Tuning a two-helix minibinder against a gluconate 2-dehydrogenase subunit

A tyrosine on a target helix stood out at this site, with side chains from both binder helices gathered around it. The target was a gluconate 2-dehydrogenase subunit 3 family protein from Herbiconiux, possibly just one domain of it, and the binder had 70 residues. Every structure and outcome here reflects a prediction model's reading of the interface, and none was measured in a lab.

Target sequence: MSGAHGGGLIGAVVDRLIPGDGHWPPGGSTVAVRFVEQAIADGGDRGAAVAAVLQGVSGLAARRGGLFAWLPVPVRDAVLGDVEAQPGWSSGFRMLYELACEGYYTDPLVEAVTRERTGFDAARPLTGMPLAPFDERLLDRVRRLPPSYRPVVR

Starting binder: MSEEELIKKIQKIQKKHQKITKLKQAFEKLVKENDEEEDRHLYQLLVGIQLLLKDYINDLEELIKEIKKS

Co-folded model of the target and the binder:
Amino acid sequence: MSGAHGGGLIGAVVDRLIPGDGHWPPGGSTVAVRFVEQAIADGGDRGAAVAAVLQGVSGLAARRGGLFAWLPVPVRDAVLGDVEAQPGWSSGFRMLYELACEGYYTDPLVEAVTRERTGFDAARPLTGMPLAPFDERLLDRVRRLPPSYRPVVR
Amino acid sequence: MSEEELIKKIQKIQKKHQKITKLKQAFEKLVKENDEEEDRHLYQLLVGIQLLLKDYINDLEELIKEIKKS
Repeated sequence: MSGAHGGGLIGAVVDRLIPGDGHWPPGGSTVAVRFVEQAIADGGDRGAAVAAVLQGVSGLAARRGGLFAWLPVPVRDAVLGDVEAQPGWSSGFRMLYELACEGYYTDPLVEAVTRERTGFDAARPLTGMPLAPFDERLLDRVRRLPPSYRPVVR
Repeated sequence: MSEEELIKKIQKIQKKHQKITKLKQAFEKLVKENDEEEDRHLYQLLVGIQLLLKDYINDLEELIKEIKKS
């Protein structure tokens, strides 16, 4: 059961969904794990779907030789790909991914990396600011990215 | 619904609005940085914004329903 992070199944899964590099921390070391844990604890359809996906990850990991966190990286990625492809798990897998992404970018260490690279001044107040119209041309760059949660070098 | 409960719900929605605005600004700046490492983070940040926005709209709809009941 989840309740610890960094060393458990949720942390190991989130590490593959959002891998780290020299600047960006791996997802399993961030509060993203707690966002996933909280969704499961909150229950309902969202929590049940995420819990079922994680059980699926554990089951497929066992068929491939062990605990998910102990498998080689290519095997962990293959397990996640199999879960994502299963029609009964695909929407829960998407929810897990979305929760991880939301949590990741709220982590203070990730916010610090984002601030460092963008020059965004977090001290400037945003209170009372209306949302500016979204410039749809910014989506052109994202549309050219592969629709993938994993790096292409997988 | 008490005035205090209403204020708490509005404050929760305002916090989500502020977080969405901050992440949108971060997304816009990352798009302009021409750094291949950040292409993955552009997609993933947009995914996180999408979930926040969905939850923000749901919170607003629930608040409107509560106001109509009183």

That tyrosine, the target's Tyr105, initially met binder Leu23, His41, Gln44 and Leu45. Further out, binder carboxylates formed salt bridges with the target's Arg46, Arg117 and Arg141.

1. The E38W/G48N variant was predicted to bind far worse than the starting design, and was dropped. Binder Glu38, in helix 2, had rested against target Trp24 and formed a salt bridge with Arg117, while Gly48 grazed the target's Cys101 and Glu102. Both replacements added bulk, so crowding was plausible, but the variant had no reliable placement to inspect.

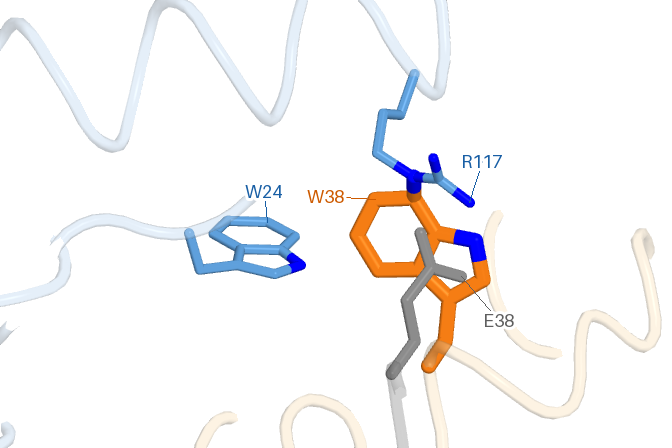
E38W is shown beside target Trp24 and Arg117, with the old side chain gray, the new one orange and target residues blue. The close-ups each come from a single predicted structure, whose polar contacts are dashed; only those that persist from model to model count as bonds in the text.

2. With L30F/R40M, the computed outcome was a steep decline, and the starting design stayed. Binder Leu30, in helix 1, had only brushed target Arg141. Arg40, in helix 2, had hydrogen-bonded to the backbone of target Pro19, which methionine's side chain could not do. The model found no convincing arrangement, leaving either edit a suspect.

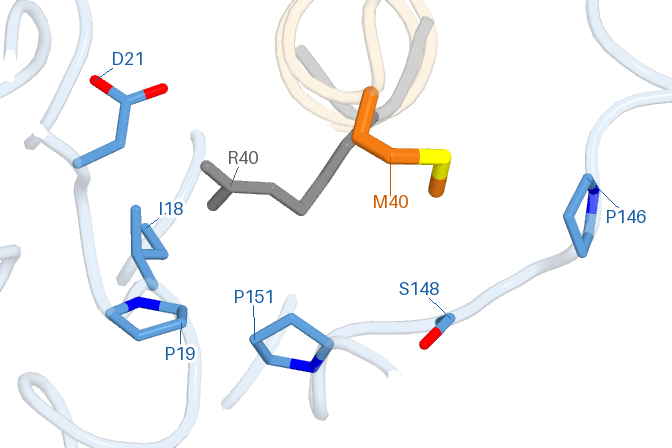
R40M is shown near target Pro19, Asp21 and Pro151.

3. The E28Q/E33L variant's predicted grip was tighter than before, making it the best design so far. In binder helix 1, position 28 traded contact with target Leu138 for Leu131. Leu33 lay against target Arg117, which Glu33 had hardly reached. Shedding charge beside a leucine and an arginine's aliphatic stem may have eased burial. Binder Gln44 also gained a hydrogen bond to target Tyr105.

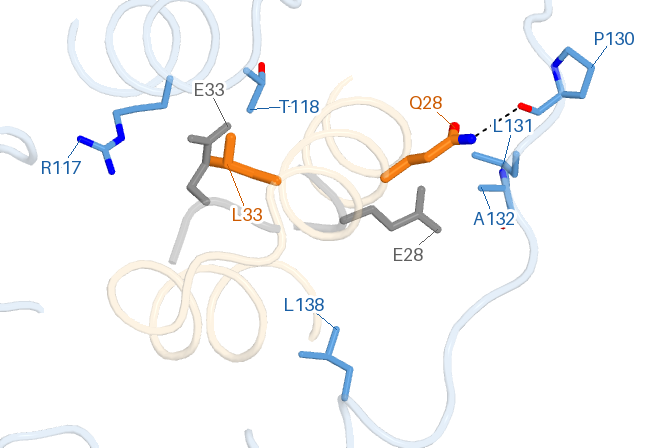
E33L and E28Q are shown with target Arg117, Thr118, Leu131 and Leu138.

4. A26M/V47A was judged probably a better binder, and became the best design so far. Binder Ala26, in helix 1, had scarcely reached target Thr114, whereas methionine spanned Tyr105, Thr114 and Phe120, apparently filling a largely nonpolar space. In helix 2, Ala47 kept target Tyr97 and Cys101 but let go of Glu98. The added packing was the likelier explanation, though neither edit was tested alone.

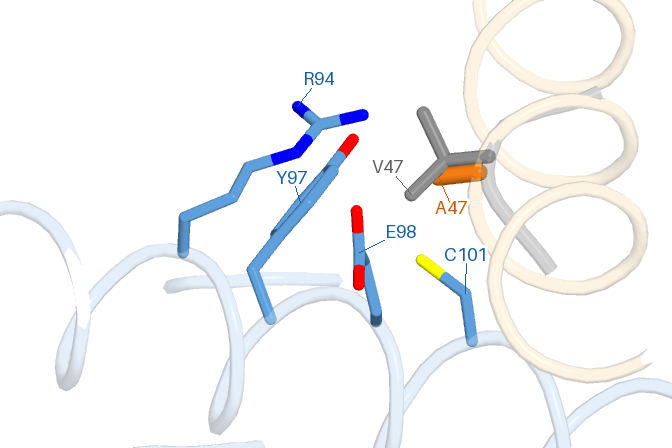
V47A is shown by target Tyr97, Glu98 and Cys101, with the old binder laid onto the new pose.

5. Following R40E/I67T, the binder was expected to hold far less tightly, and the edits were discarded. Binder Arg40 had bonded to the target's Pro19 backbone and paired with Asp21, while Ile67, late in helix 2, had touched target Val142. Neither replacement kept a stable contact, and the binder sat differently. Repulsion between binder Glu40 and target Asp21 was one plausible cause.

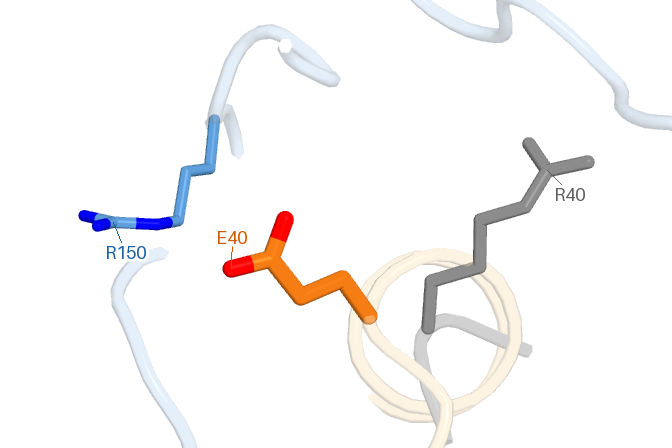
R40E is shown with target Arg150, with the old binder laid onto the new pose.

6. T21A/Q44M likely left binding neither tighter nor looser, and was not kept. Binder Ala21 retained only a trace of threonine's contact with target Leu126. Met44 lost the hydrogen bond to target Tyr105 but still lay among Ile18, Cys101 and Tyr105, and added Tyr104. In this mostly nonpolar setting, packing may have compensated for the bond.

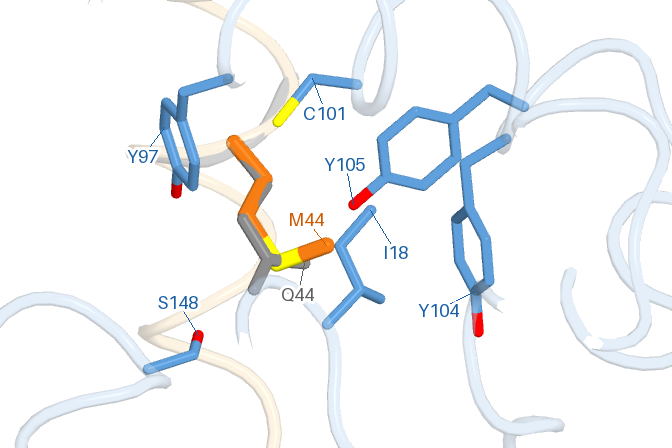
Q44M is shown among target Ile18, Cys101, Tyr104 and Tyr105.

7. The I10Y/H41L variant was a far worse predicted binder than the best design so far, and was dropped. Binder Ile10, in helix 1, had touched target Phe134. His41, in helix 2, had leaned on target Trp24 and hydrogen-bonded to Tyr105, a pairing of roles beyond leucine's side chain. No dependable pose emerged, and the bulkier Tyr10 could also have contributed.

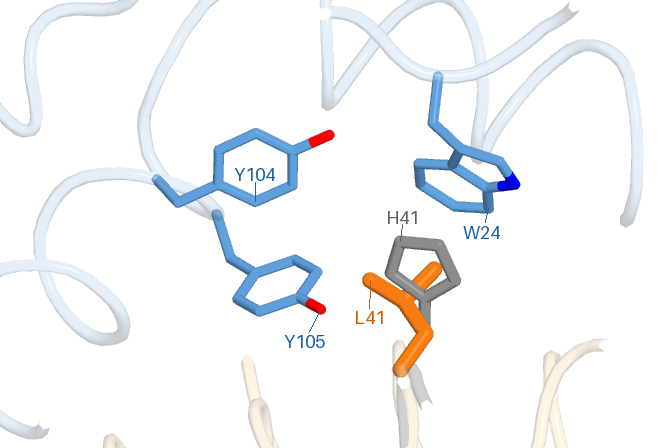
H41L is shown by target Trp24, Tyr104 and Tyr105, with the variant laid onto the earlier pose.

8. L51S/D55Q brought essentially no change in computed binding, and was set aside. In binder helix 2, Ser51 gave up leucine's contacts with target Met95 and Leu99 but hydrogen-bonded to Glu102. Gln55 exchanged the salt bridge to target Arg46 for simple contact, and also bonded to Glu102. The new polar interactions seemed to balance the losses.

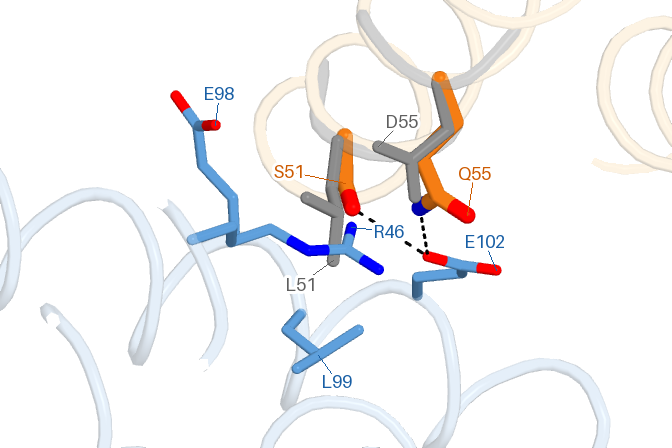
L51S and D55Q are shown with target Arg46, Glu98, Leu99 and Glu102.

9. The T21F/K22D variant's modelled hold was looser, so it was not kept. In binder helix 1, Phe21 left threonine's partner, target Leu126, and merely skimmed Met129 and Leu131. Asp22 touched target Phe120, which lysine had only grazed. A carboxylate against an aromatic face was probably a poor exchange, and binder Glu38 also lost its packing against target Arg117.

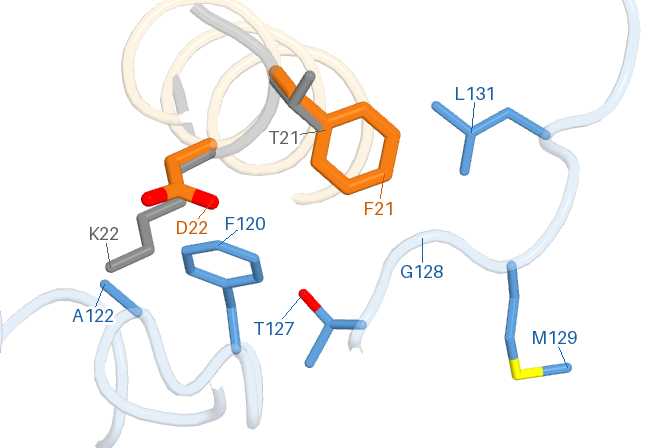
K22D and T21F are shown near target Phe120, Met129 and Leu131.

10. K15N/R40K was probably neutral for predicted binding, and was not adopted. Binder position 15 had no lasting target contact either way. Lys40 lost the bond to the target's Pro19 backbone, but kept the Asp21 salt bridge and touched Ser148. Beside the methionine and glutamate results, this suggested that positive charge mattered more than that hydrogen bond.

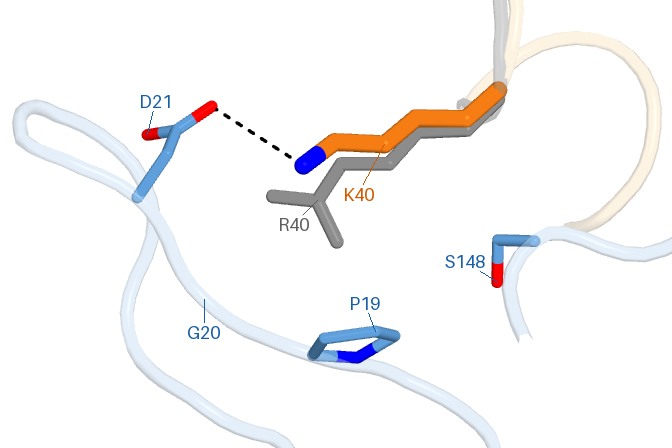
R40K is shown near target Pro19, Asp21 and Ser148.

11. After I10R/K54L, the binder was expected to bind less tightly, and the edits were dropped. Binder Arg10 lost isoleucine's contact with target Phe134, and Leu54 lost lysine's faint touch on Met95. Binder Gln50's hydrogen bond to target Arg94 also went. Helix 1 gained contacts elsewhere, however, so the cause remained unclear.

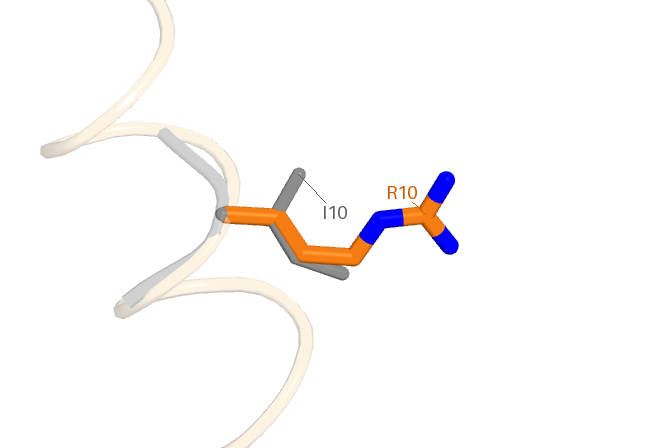
I10R is shown with no target residue close enough to be drawn.

12. E3N/M26K likely made a much looser binder, and was discarded. Binder Asn3 removed a negative charge near target Glu136, which should have been harmless. Lys26 kept contact with target Thr114 and Phe120, bonded to the Tyr105 backbone and paired with Glu111. Those interactions looked attractive, but may not have repaid the cost of putting a charge where methionine had packed.

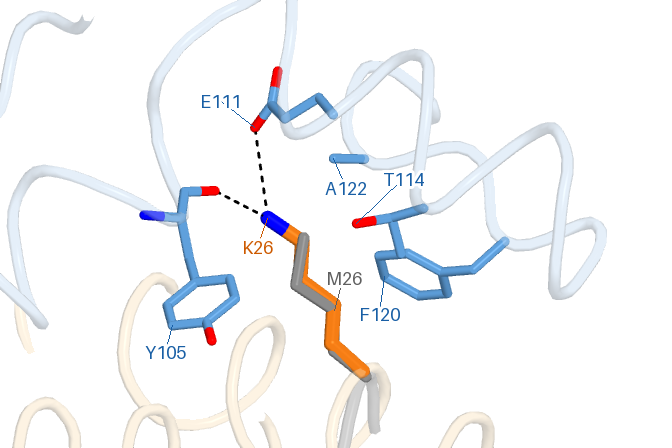
M26K is shown among target Tyr105, Glu111, Thr114 and Phe120.

13. The L6F/R40S variant was predicted to be far inferior to the best design so far, and was dropped. Binder Leu6 had touched target Leu139, and serine lacked the reach and charge Arg40 had offered target Pro19 and Asp21. The complex could not be placed with confidence. Removing the positive charge at 40 had again coincided with a large loss, though always alongside another edit.

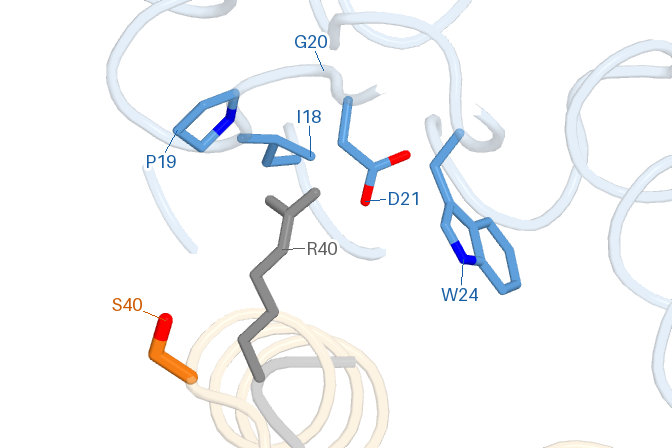
R40S is shown near target Pro19, Asp21 and Trp24, with the variant laid onto the earlier pose.

14. For K29Y/L45I, the computed result was about unchanged, and neither edit was kept. Binder Tyr29 covered target Thr118 and Phe120 as lysine had, adding Gly119, and Ile45 preserved leucine's contact with target Tyr105. A ring apparently served about as well as lysine's stem against this loop.

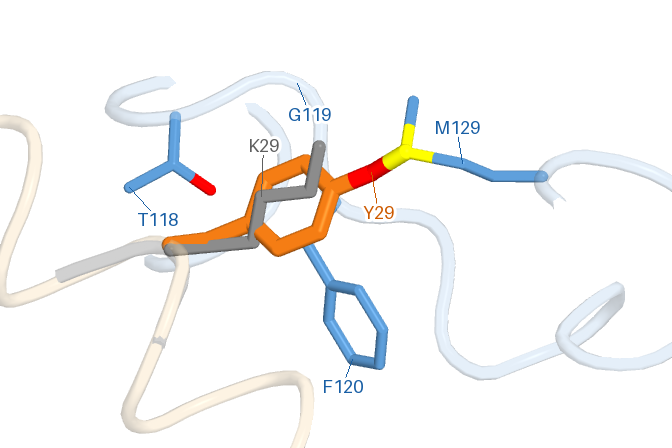
K29Y is shown against target Thr118, Gly119 and Phe120.

15. The I10Q/Q50R variant's predicted grip was no tighter or looser, so it was set aside. Binder Gln10 lost contact with target Phe134, while position 50 swapped a hydrogen bond to target Arg94 for a salt bridge with Glu98. Neither old contact appeared essential, which weakened them as explanations for trial 11.

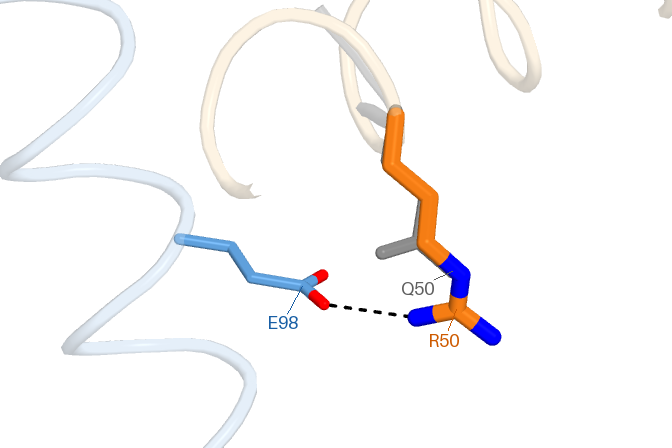
Q50R is shown with target Glu98.

16. I10Q/A47I was probably another neutral change in modelled binding, and was not adopted. Binder Gln10 again missed target Phe134. Ile47 touched target Tyr97, Cys101 and Glu98, as valine once had. The binder shifted, perhaps to fit the larger side chain, gaining contact with target Arg141 and Val142 while losing polar links to Asp21, Arg94 and Tyr105.

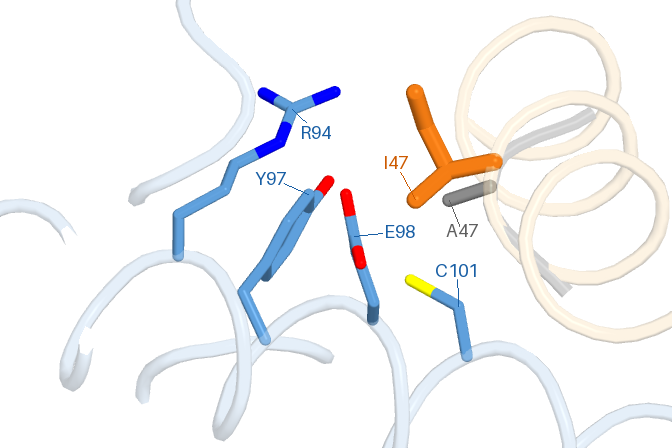
A47I is shown by target Tyr97, Glu98 and Cys101, with the old binder laid onto the new pose.

17. Following L33Q/D55E, binding was expected to be far weaker, and the edits were dropped. Binder Leu33, by now only brushing target Arg117, became a glutamine against Thr118. Glu55 kept the salt bridge to target Arg46 but sat close to the like-charged Glu102. Repulsion or lost hydrophobicity may have contributed, but these modest changes did not explain so large a fall.

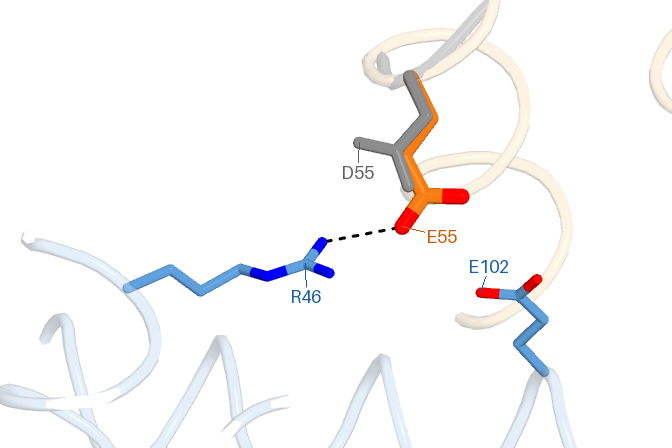
D55E is shown with target Arg46 and Glu102.

18. E38L/Y43E likely made a tighter binder, and became the best design so far. Binder Leu38 surrendered glutamate's hydrogen bond to target Trp24 and salt bridge to Arg117, yet stayed against both, suggesting that moderate nonpolar bulk suited this spot. Glu43 touched and hydrogen-bonded to target Tyr97, whereas Tyr43 had by then lost any consistent partner. Either edit could have driven the gain, which came despite binder Arg40 losing its bonds to target Pro19 and Asp21.

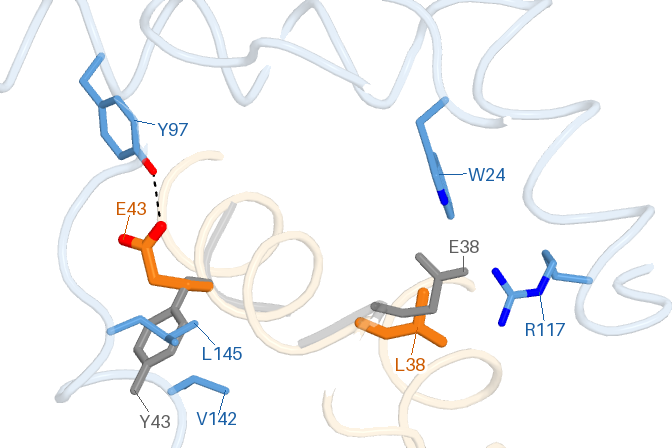
E38L and Y43E are shown with target Trp24, Tyr97 and Arg117.

19. The K19R/L52Q variant was a worse predicted binder than the best design so far, and was not kept. Binder Arg19 preserved lysine's salt bridge with target Glu102 and contact with Thr106, and reached Phe35. Gln52 stayed against target Glu102 and added a hydrogen bond. Burying an amide in place of leucine may have been costly, but the contacts offered no clear explanation.

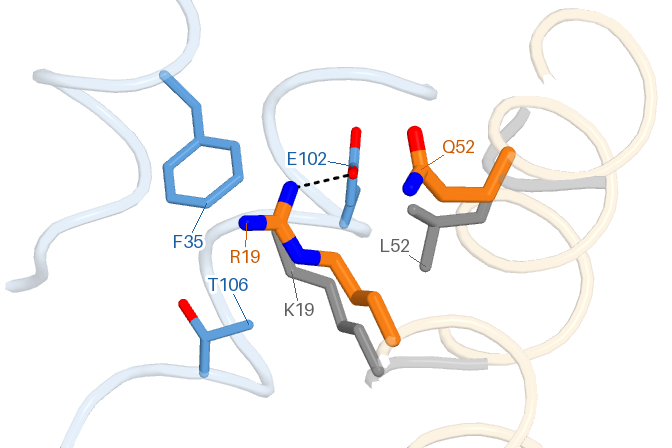
K19R and L52Q are shown near target Phe35, Glu102 and Thr106.

The best design overall came from trial 18 and carried A26M/E28Q/E33L/E38L/Y43E/V47A. It was predicted to bind far better than the start, with a confidently modelled interface.

Final binder: MSEEELIKKIQKIQKKHQKITKLKQMFQKLVKLNDEELDRHLEQLLAGIQLLLKDYINDLEELIKEIKKS

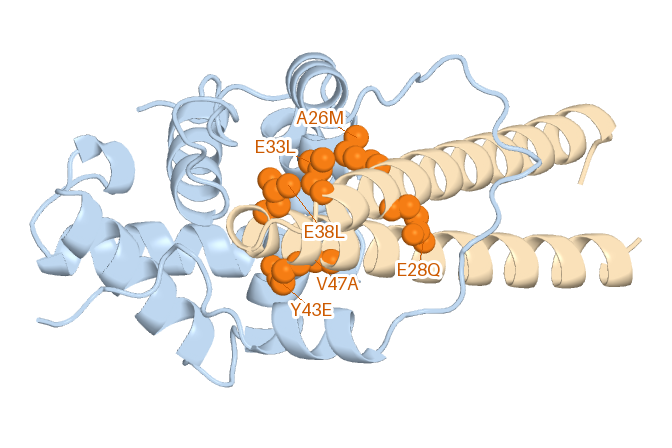
The final complex is shown with the target pale blue, the binder pale orange and the side chains that differ from the start as orange spheres.

The predictions favored a largely nonpolar center around target Tyr105, built from binder Leu23, Met26, Leu45 and the hydrogen-bonding His41, with glutamine or methionine at 44. They favored binder leucines at 33 and 38 against target Arg117 and its neighbors Thr118 and Trp24, and a neutral residue at 28. Facing target Tyr97, the preferred design had a hydrogen-bonding glutamate at binder position 43 and alanine at 47, though isoleucine was tolerated there. Binder position 40 appeared to need arginine or lysine, even though Arg40 ended up at target Pro146 and Pro147. Salt bridges completed the interface, joining binder Lys19, Asp35, Asp39 and Asp55 to target Glu102, Arg117, Arg141 and Arg46, respectively.

The predictions argued most strongly against binder variants with lysine at 26, leucine at 41, no positive charge at 40, tryptophan at 38 with asparagine at 48, or glutamine at 33 with glutamate at 55. Because the edits came in pairs, each single-position preference remained an inference.